Fitting a helical minibinder to a Hymenobacter Hint domain protein

The site on this Hedgehog/Intein (Hint) domain-containing protein from Hymenobacter poses a problem of mixed chemistry. Aromatic rings, which favor being covered, lie among polar side chains and backbone groups that need hydrogen-bond partners once water is displaced. A binder has to accommodate both, and here the candidate is a helical minibinder of 71 residues. All the structures and binding effects that follow are computed; nothing has been measured.

Target sequence: MKHPTRFRQWHKHGTKGQMISDLKVGDTIATANGQQAVTLPDLKSTAFKQVHCLMLASGTQDMTGQEIYETDVVQVFWQPGATGPSYFAYVFFDPARGFVLRNAQDVPLAAVPYKRIWANFYAEPHWRRQFEHHARFIEDHWA

Starting binder: SILDQLPPELQELLKDVPPEKARQMAQPALNAMEWERRQAELGGGSPEEQEAAAQKMAAEVYEFFKKVLAQ

The two are predicted to dock like this:
Amino acid sequence: MKHPTRFRQWHKHGTKGQMISDLKVGDTIATANGQQAVTLPDLKSTAFKQVHCLMLASGTQDMTGQEIYETDVVQVFWQPGATGPSYFAYVFFDPARGFVLRNAQDVPLAAVPYKRIWANFYAEPHWRRQFEHHARFIEDHWA
Amino acid sequence: SILDQLPPELQELLKDVPPEKARQMAQPALNAMEWERRQAELGGGSPEEQEAAAQKMAAEVYEFFKKVLAQ
């Protein structure tokens, strides 16, 4: 059985934007030059995803049952519930390792049982700023 | 090793933990400490204040790990 790669797009309207969900390989997206069908190689291209604000679906749900996407900011807990020690990390797709929660160290996304989506880099850009000064963020996203 | 990046108290607490489990515990601990350093930095904190924030988180992690390892 095939599992088509799923993604979503942040579509900007000036200073506002809209999350366009439930997209899959072969679907069209709006671009500056009109409509464009998205191919699997497009979704493997970091540059293409950044230009068009595309986010891969991870296939992993947070503790509330919501699916986690690339560029989400996720709060990680050591125990069930929303109390006790926690930290924030962002979701990064590493071609060699798959989806990871990235901060000072990478932790495989699927290995973390207690987590919740907190924000997204596109919808809440001030959350991206909290990570922009990490050496790994600069190396991986803005080189 | 990644364990060498932890404060001495956490290194001591994990010294008898099997290496793979110790690494799995160290990764999120370092992330939590780094998060606290970053929040202090964004709040205008000096390098000393950033490290103090990280050490406060390390103490919270220490107490949590003690409970986990006592089981």
């Amino acid at each position: 059985m095939k599992h088509p790669t799923r993604f979503r797009q942040w579509h900007k309207h000036g200073t506002k934007g809209q999350m366009i969900s439930d997209l899959k390989v072969g679907d069209t997206i709006a671009t500056a030059n009109g409509q464009q069908a998205v191919t699997l190689p497009d979704l493997k291209s970091t540059a293409f995803k950044q230009v068009h604000c595309l986010m891969l679906a991870s296939g992993t749900q947070d503790m509330t049952g919501q699916e986690i996407y690339e560029t989400d900011v996720v709060q990680v807990f050591w125990q069930p519930g929303a109390t006790g020690p926690s930290y924030f990390a962002y979701v990064f797709f590493d071609p060699a390792r798959g989806f990871v929660l990235r901060n000072a160290q990478d932790v495989p996304l699927a290995a973390v049982p207690y987590k919740r989506i907190w924000a997204n880099f596109y919808a809440e850009p001030h959350w991206r700023r909290q990570f922009e000064h990490h050496a790994r963020f600069i190396e991986d996203h803005w080189a | 090793s990644i364990l060498d990046q932890l404060p001495p108290e956490l290194q001591e607490l994990l010294k008898d933990v099997p290496p793979e489990k110790a690494r799995q515990m160290a990764q999120p601990a370092l992330n939590a400490m780094e998060w606290e350093r970053r929040q202090a930095e964004l709040g205008g904190g000096s390098p000393e204040e950033q490290e103090a924030a990280a050490q406060k988180m390390a103490a919270e992690v220490y107490e949590f790990f003690k409970k986990v390892l006592a089981q």

In the starting model, binder helix 2 runs past the target's W78 and Y87, the loop from N103 to Q105, and the helix spanning W127 to F131. Binder helix 3 also meets target W78. Each variant is compared with the reference, the best design so far, which at first is the starting binder.

Versus the reference, A29K is predicted to bind far worse. Binder A29, in helix 2, only grazes target W78, and the lysine variant cannot be placed reliably on the target. A long, charged side chain may be hard to accommodate so near the indole ring, though the slight original contact says little.

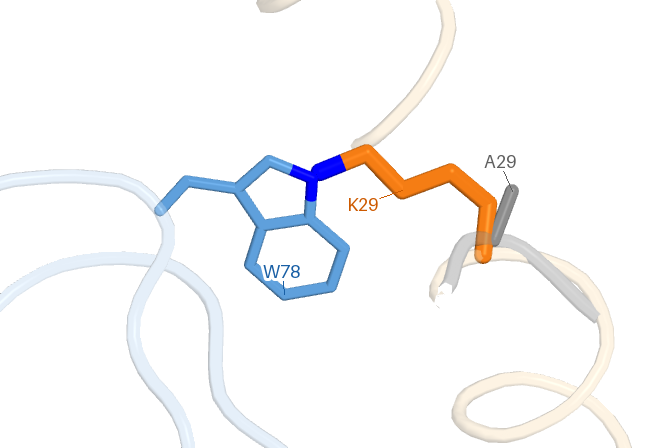
A29K beside target W78, with the variant laid onto the earlier pose, the old side chain gray, the new one orange and target residues blue. Each close-up shows one of several predicted models, with close polar atoms joined by dashes; the text goes by what most predictions agree on, which may be fewer bonds.

The A32K mutant should bind much less avidly than the reference. One helical turn further on, the binder's alanine methyl rests against target Y87; with lysine, the binding mode becomes uncertain. I would infer a close fit with little room for added length or charge.

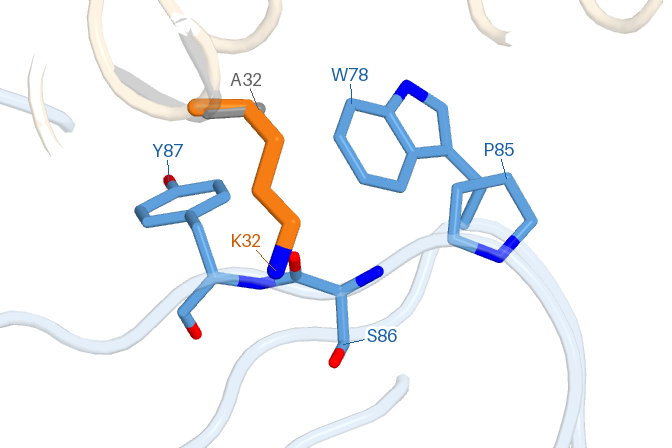
A32K laid onto the earlier pose, with target W78, P85, S86 and Y87.

Following N31S, the modelled complex shows impaired binding. Binder N31, in the middle of helix 2, touches target Y87, N103 and Q105 and hydrogen-bonds to the backbone of A104 and Q105. The serine variant has no dependable placement. Its hydroxyl is polar, but probably too short to replace an amide that can both donate and accept hydrogen bonds at that distance.

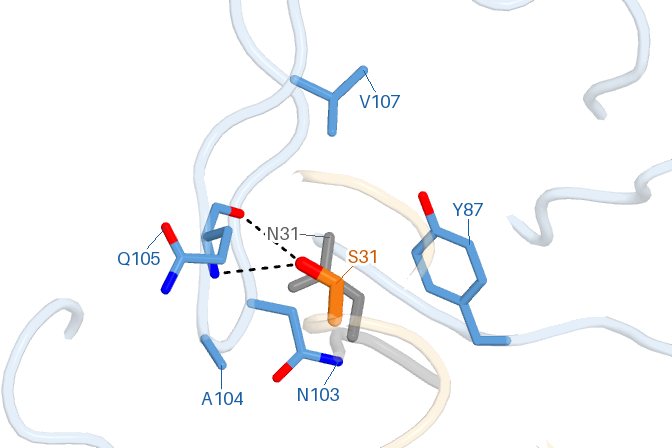
N31S with target Y87, N103, A104 and Q105.

Under R38N, the interface is expected to become weaker. Binder R38 reaches from helix 2 to hydrogen-bond with the backbone of target R129 and Q130, and both bonds to and lies against H133. Arginine suits the end of a target helix, where carbonyls are typically exposed. Asparagine lacks its reach and charge, which may be why the resulting pose is uncertain.

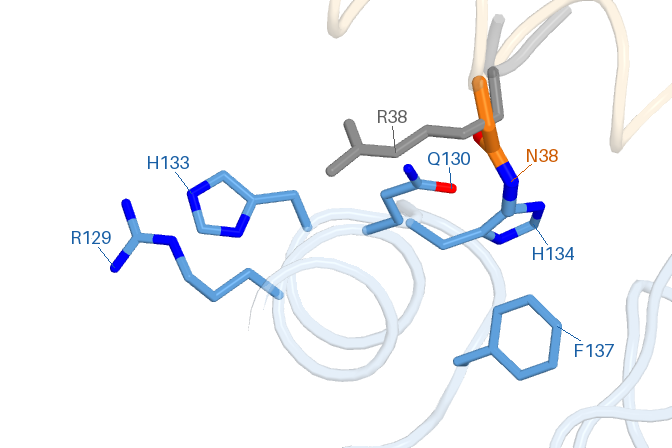
R38N with target R129, Q130, H133 and H134.

The N31A substitution reduces predicted affinity. Alanine is comfortable in a helix, but a methyl group cannot make the asparagine's hydrogen bonds to target A104 and Q105, and no convincing complex emerges. Helix propensity apparently does not make up for the missing amide.

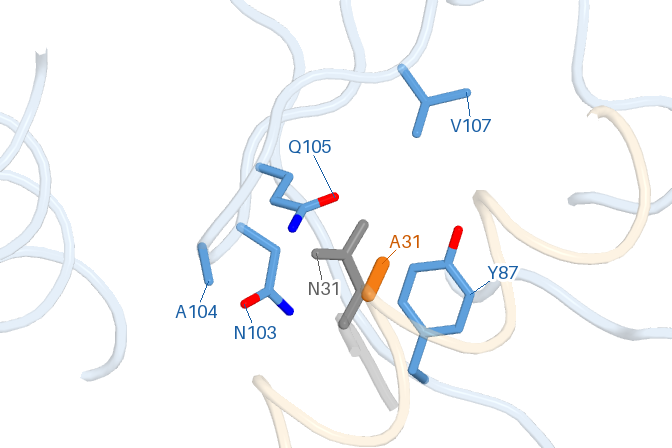
N31A with target Y87 and the N103 to Q105 loop.

Compared with the reference, N31P is predicted to bind worse, and its placement is unresolved. Proline removes the same hydrogen bonds to the target loop, and its lack of a backbone NH may also disturb helix 2. Since serine and alanine also fall short, the loss of the amide could be explanation enough.

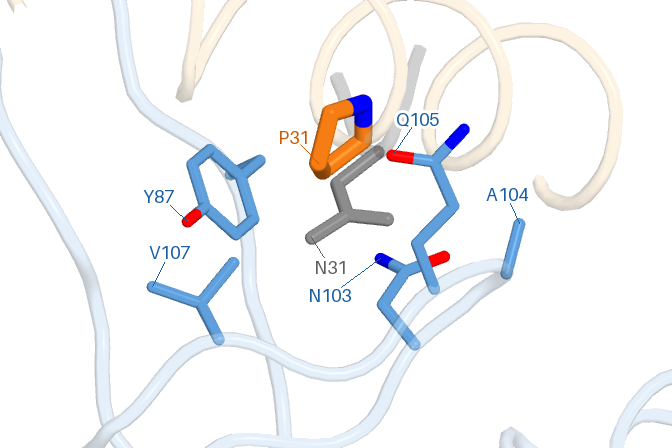
N31P with target Y87, A104, Q105 and V107.

The E34G mutant should bind less avidly than the reference. Binder E34, in helix 2, leans on target A104, so its contribution appears to be packing. Glycine gives up that surface and makes a helix more flexible. Either effect could matter, and the model is too uncertain to separate them.

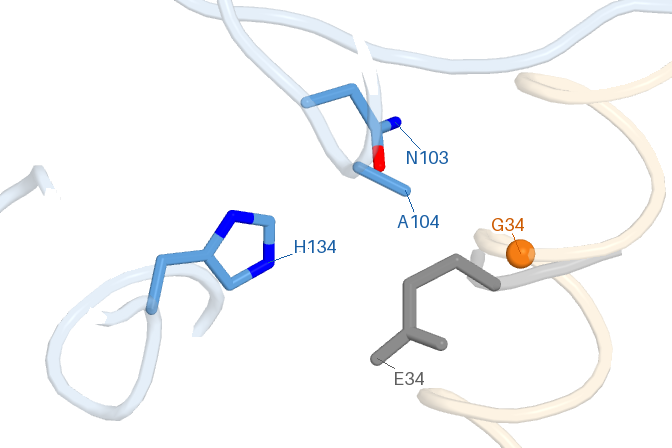
E34G with target N103, A104 and H134.

With W35F, the complex shows impaired binding in the prediction. Binder W35 projects from helix 2 into a largely aromatic patch formed by target F88, W127, Q130 and F131. Phenylalanine keeps an aromatic ring, yet yields no trustworthy pose. The patch seems to need the broader surface of the indole.

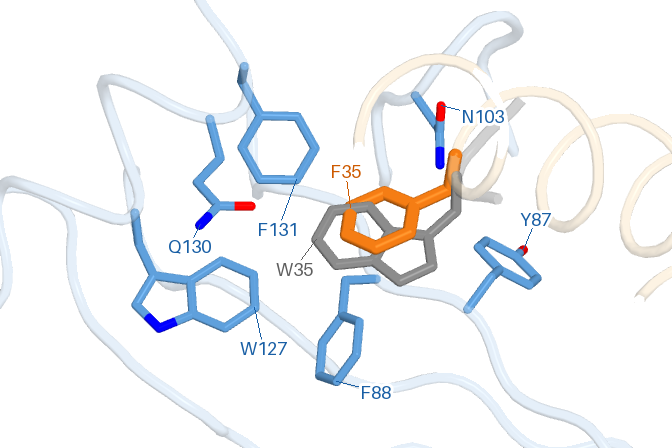
W35F with target F88, W127, Q130 and F131.

Under N31L, the computed interface becomes weaker. Leucine is close to asparagine in size and branching, but offers nothing to the backbone of target A104 and Q105, and again the binder's position is in doubt. Taken with the other replacements here, this suggests that the amide's hydrogen bonds matter more than simply filling the space.

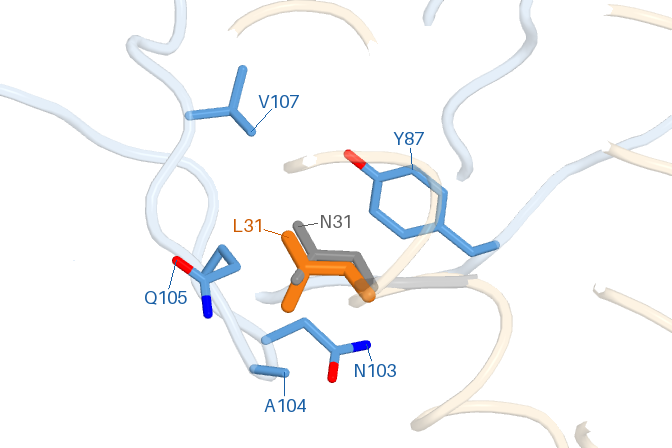
N31L laid onto the earlier pose, with target Y87, N103, A104 and Q105.

The A32V substitution is predicted to reduce affinity. Where alanine sits against target Y87, valine adds branched bulk close to the binder backbone, and the complex is no longer well defined. Both valine and lysine are unfavorable here, which points to limited room, since valine brings no charge. The starting design remains the reference.

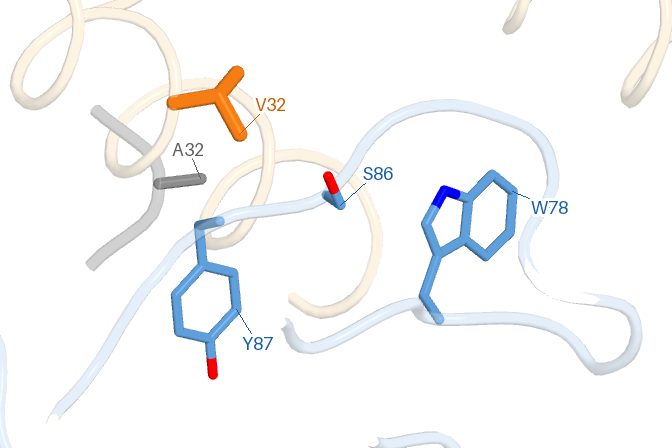
A32V with target W78, S86 and Y87.

Versus the reference, P28Q is predicted to bind far better. Binder P28, in helix 2, lies against target W78 and Y87. Glutamine keeps both contacts and adds a hydrogen bond to Y87, whose hydroxyl is a natural partner for an amide. Elsewhere, binder Q27 gains a hydrogen bond to the backbone of target D106, and binder W35 now touches Y87. The new bond probably helps seat the helix, and removing proline may relax it too. P28Q is carried forward as the reference.

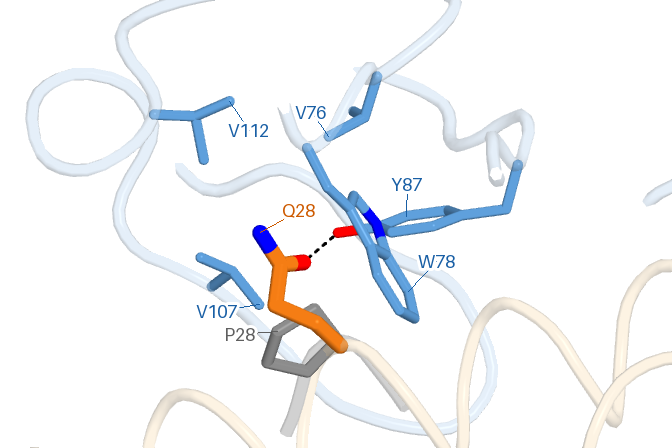
P28Q with target V76, W78, Y87 and V107.

The Q39A mutant should bind far less avidly than this reference. Binder Q39, late in helix 2, hydrogen-bonds to target Q130, whereas alanine makes no lasting contact. The neighboring binder R38 also loses its hydrogen bond and packing with target H133. The glutamine therefore seems to help hold this whole stretch of helix in position.

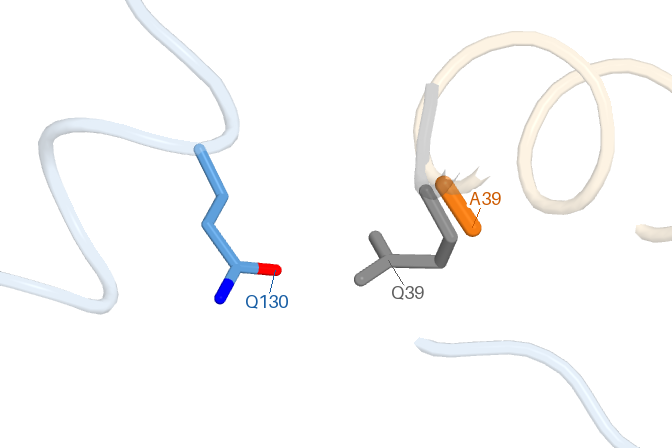
Q39A with target Q130.

Following W35L, the modelled complex shows severely impaired binding. In the reference, the tryptophan touches target Y87 as well as F88, W127, Q130 and F131; with leucine, no reliable arrangement is found. As with phenylalanine, a smaller hydrophobic group appears unable to span this patch.

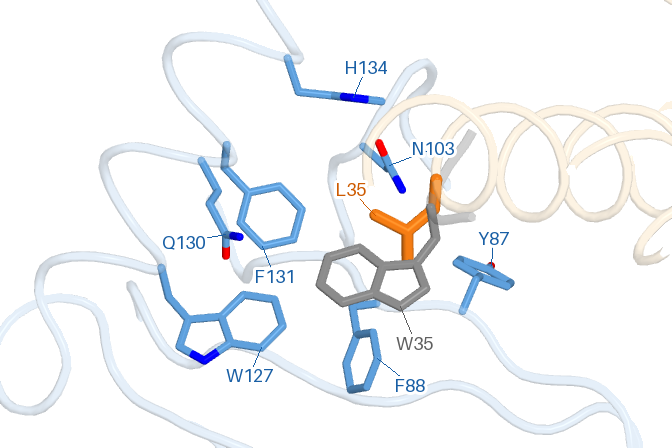
W35L with target Y87, F88, W127, Q130 and F131.

Under E41R, the interface is expected to weaken. Binder E41, near the end of helix 2, just brushes target H133, and arginine finds no persistent partner. Binder R38 loses its bond to the backbone of target R129, and binder L42 loses a contact with Q130. Reversing the charge about a turn from R38 may unsettle that arginine, so the cost could be indirect.

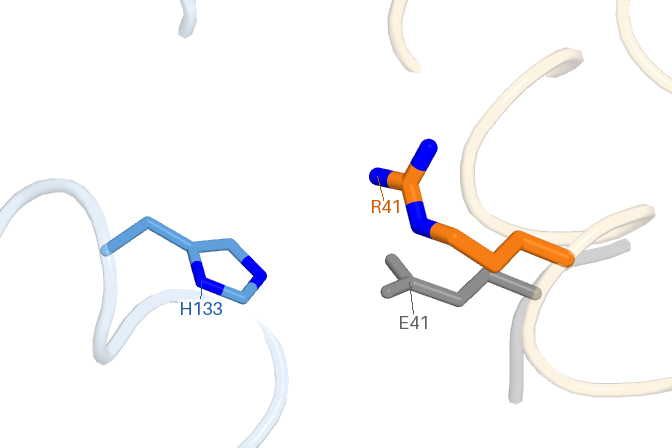
E41R with target H133.

The F64L substitution reduces predicted affinity. Binder F64, in helix 3, lies against target W78, Q79 and P85. The leucine variant docks differently, with L64 against target F7 and L54 instead. Those contacts belong to another binding mode, and they do not explain why the original one is abandoned.

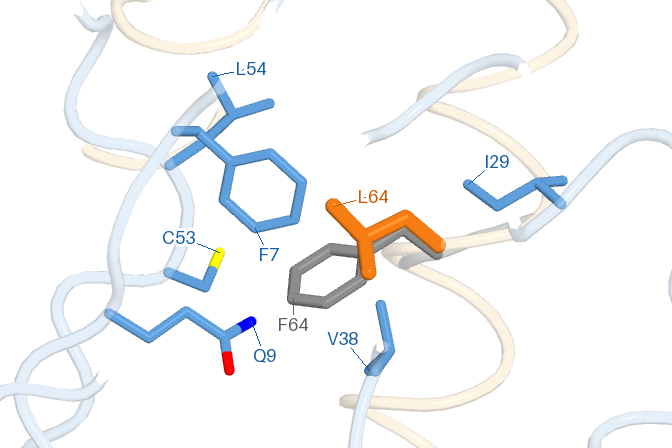
F64L with the old binder laid onto the new pose, showing target F7, Q9, C53 and L54.

Versus the reference, F64A is predicted to bind better. Alanine retains contact with target W78 and P85 while giving up Q79. Binder M57 and E60 now also meet P85, although binder L42 loses its contact with Q130. A small side chain may let helix 3 settle against the target loop in a way that neither phenylalanine nor leucine permits. F64A joins P28Q in the reference.

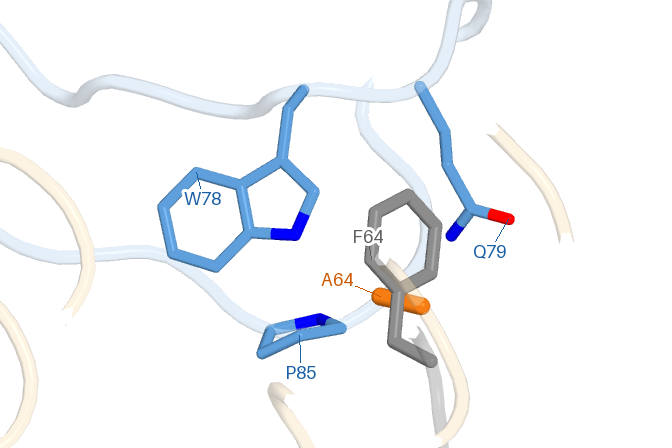
F64A with target W78, Q79 and P85.

The Q27E mutant should bind about as well as the reference. Binder Q27, in helix 2, rests on target Q105 and hydrogen-bonds to the backbone of D106. Glutamate, of nearly the same shape, keeps the packing and loses the bond, which suggests that this bond contributes little on balance. The reference keeps its glutamine.

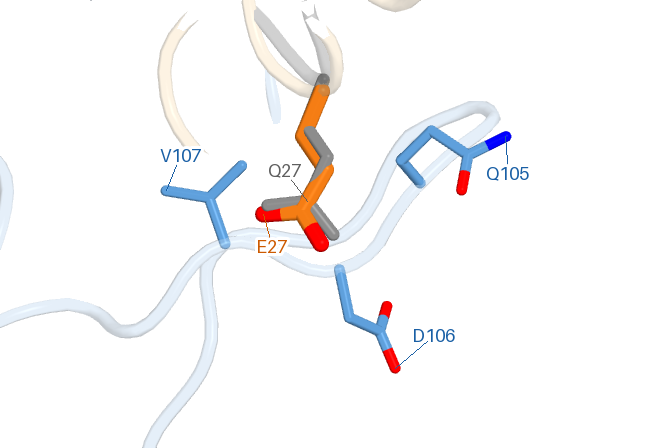
Q27E with target Q105, D106 and V107.

Following Q28L, the computed complex shows greatly impaired binding. Leucine still touches target W78 and Y87, but loses the glutamine's hydrogen bond to Y87 and its contact with V107. Binder N31 takes up a bond to Y87, while binder R38 loses its bond to the backbone of R129. Proline and leucine both cover the rings and both fare much worse than glutamine, so the polar tip is the likely advantage.

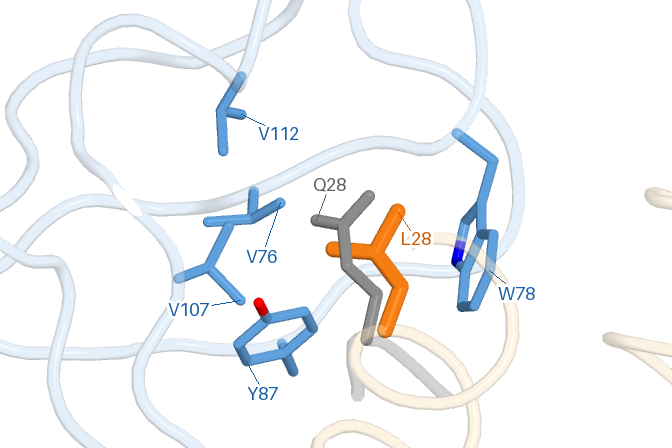
Q28L with target V76, W78, Y87 and V107.

Under Q24L, the interface is predicted to become stronger. Binder Q24, early in helix 2, hardly reaches target A111, whereas leucine settles against it. Here the old amide has no hydrogen bond with the target to lose, and a nonpolar side chain plausibly suits the alanine methyl better. Binder Q28 no longer touches target V107, a loss that appears tolerable. Q24L is kept.

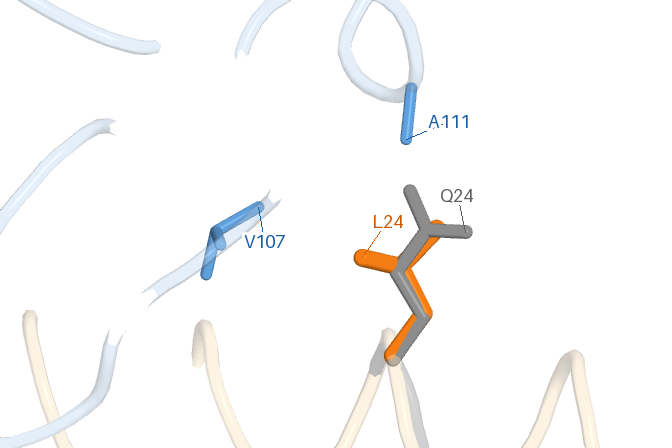
Q24L with target V107 and A111.

The best design overall is Q24L+P28Q+F64A. It is predicted to bind far better than the starting binder, and its interface is modelled with confidence. In that model, binder R38 also forms a salt bridge with target E132.

Final binder: SILDQLPPELQELLKDVPPEKARLMAQQALNAMEWERRQAELGGGSPEEQEAAAQKMAAEVYEAFKKVLAQ

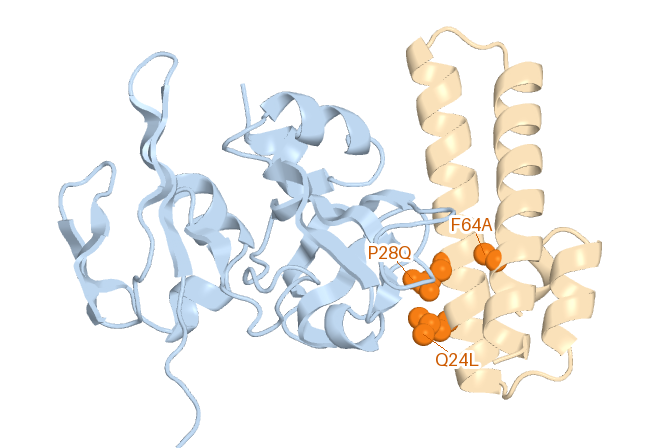
The whole final complex, with the target pale blue, the binder pale orange and the side chains that differ from the start as orange spheres.

For this target, the predictions favor an interface carried by binder helix 2, with polar groups placed precisely around an aromatic anchor. That anchor is tryptophan at binder position 35, against target F88, W127, Q130 and F131. Around it, they favor glutamine at 28 for target Y87, asparagine at 31 for the A104 and Q105 backbone, arginine at 38 for the R129 and Q130 backbone, and glutamine at 39 for Q130. Leucine suits position 24 opposite target A111, and alanine suits both 32, against Y87, and 64, where helix 3 meets P85. Position 27 accepts glutamine or glutamate.

The predictions argue against shrinking the tryptophan, shortening the arginine, or trading the amides at 28, 31 and 39 for nonpolar groups. They also disfavor lysine at 29, extra bulk at 32 or 64, and replacing the glutamates with glycine at 34 or arginine at 41. Added hydrophobic surface is favored at the edge near target A111, while beside Y87 and the neighboring loop backbone, the modelled interface wants hydrogen-bond partners.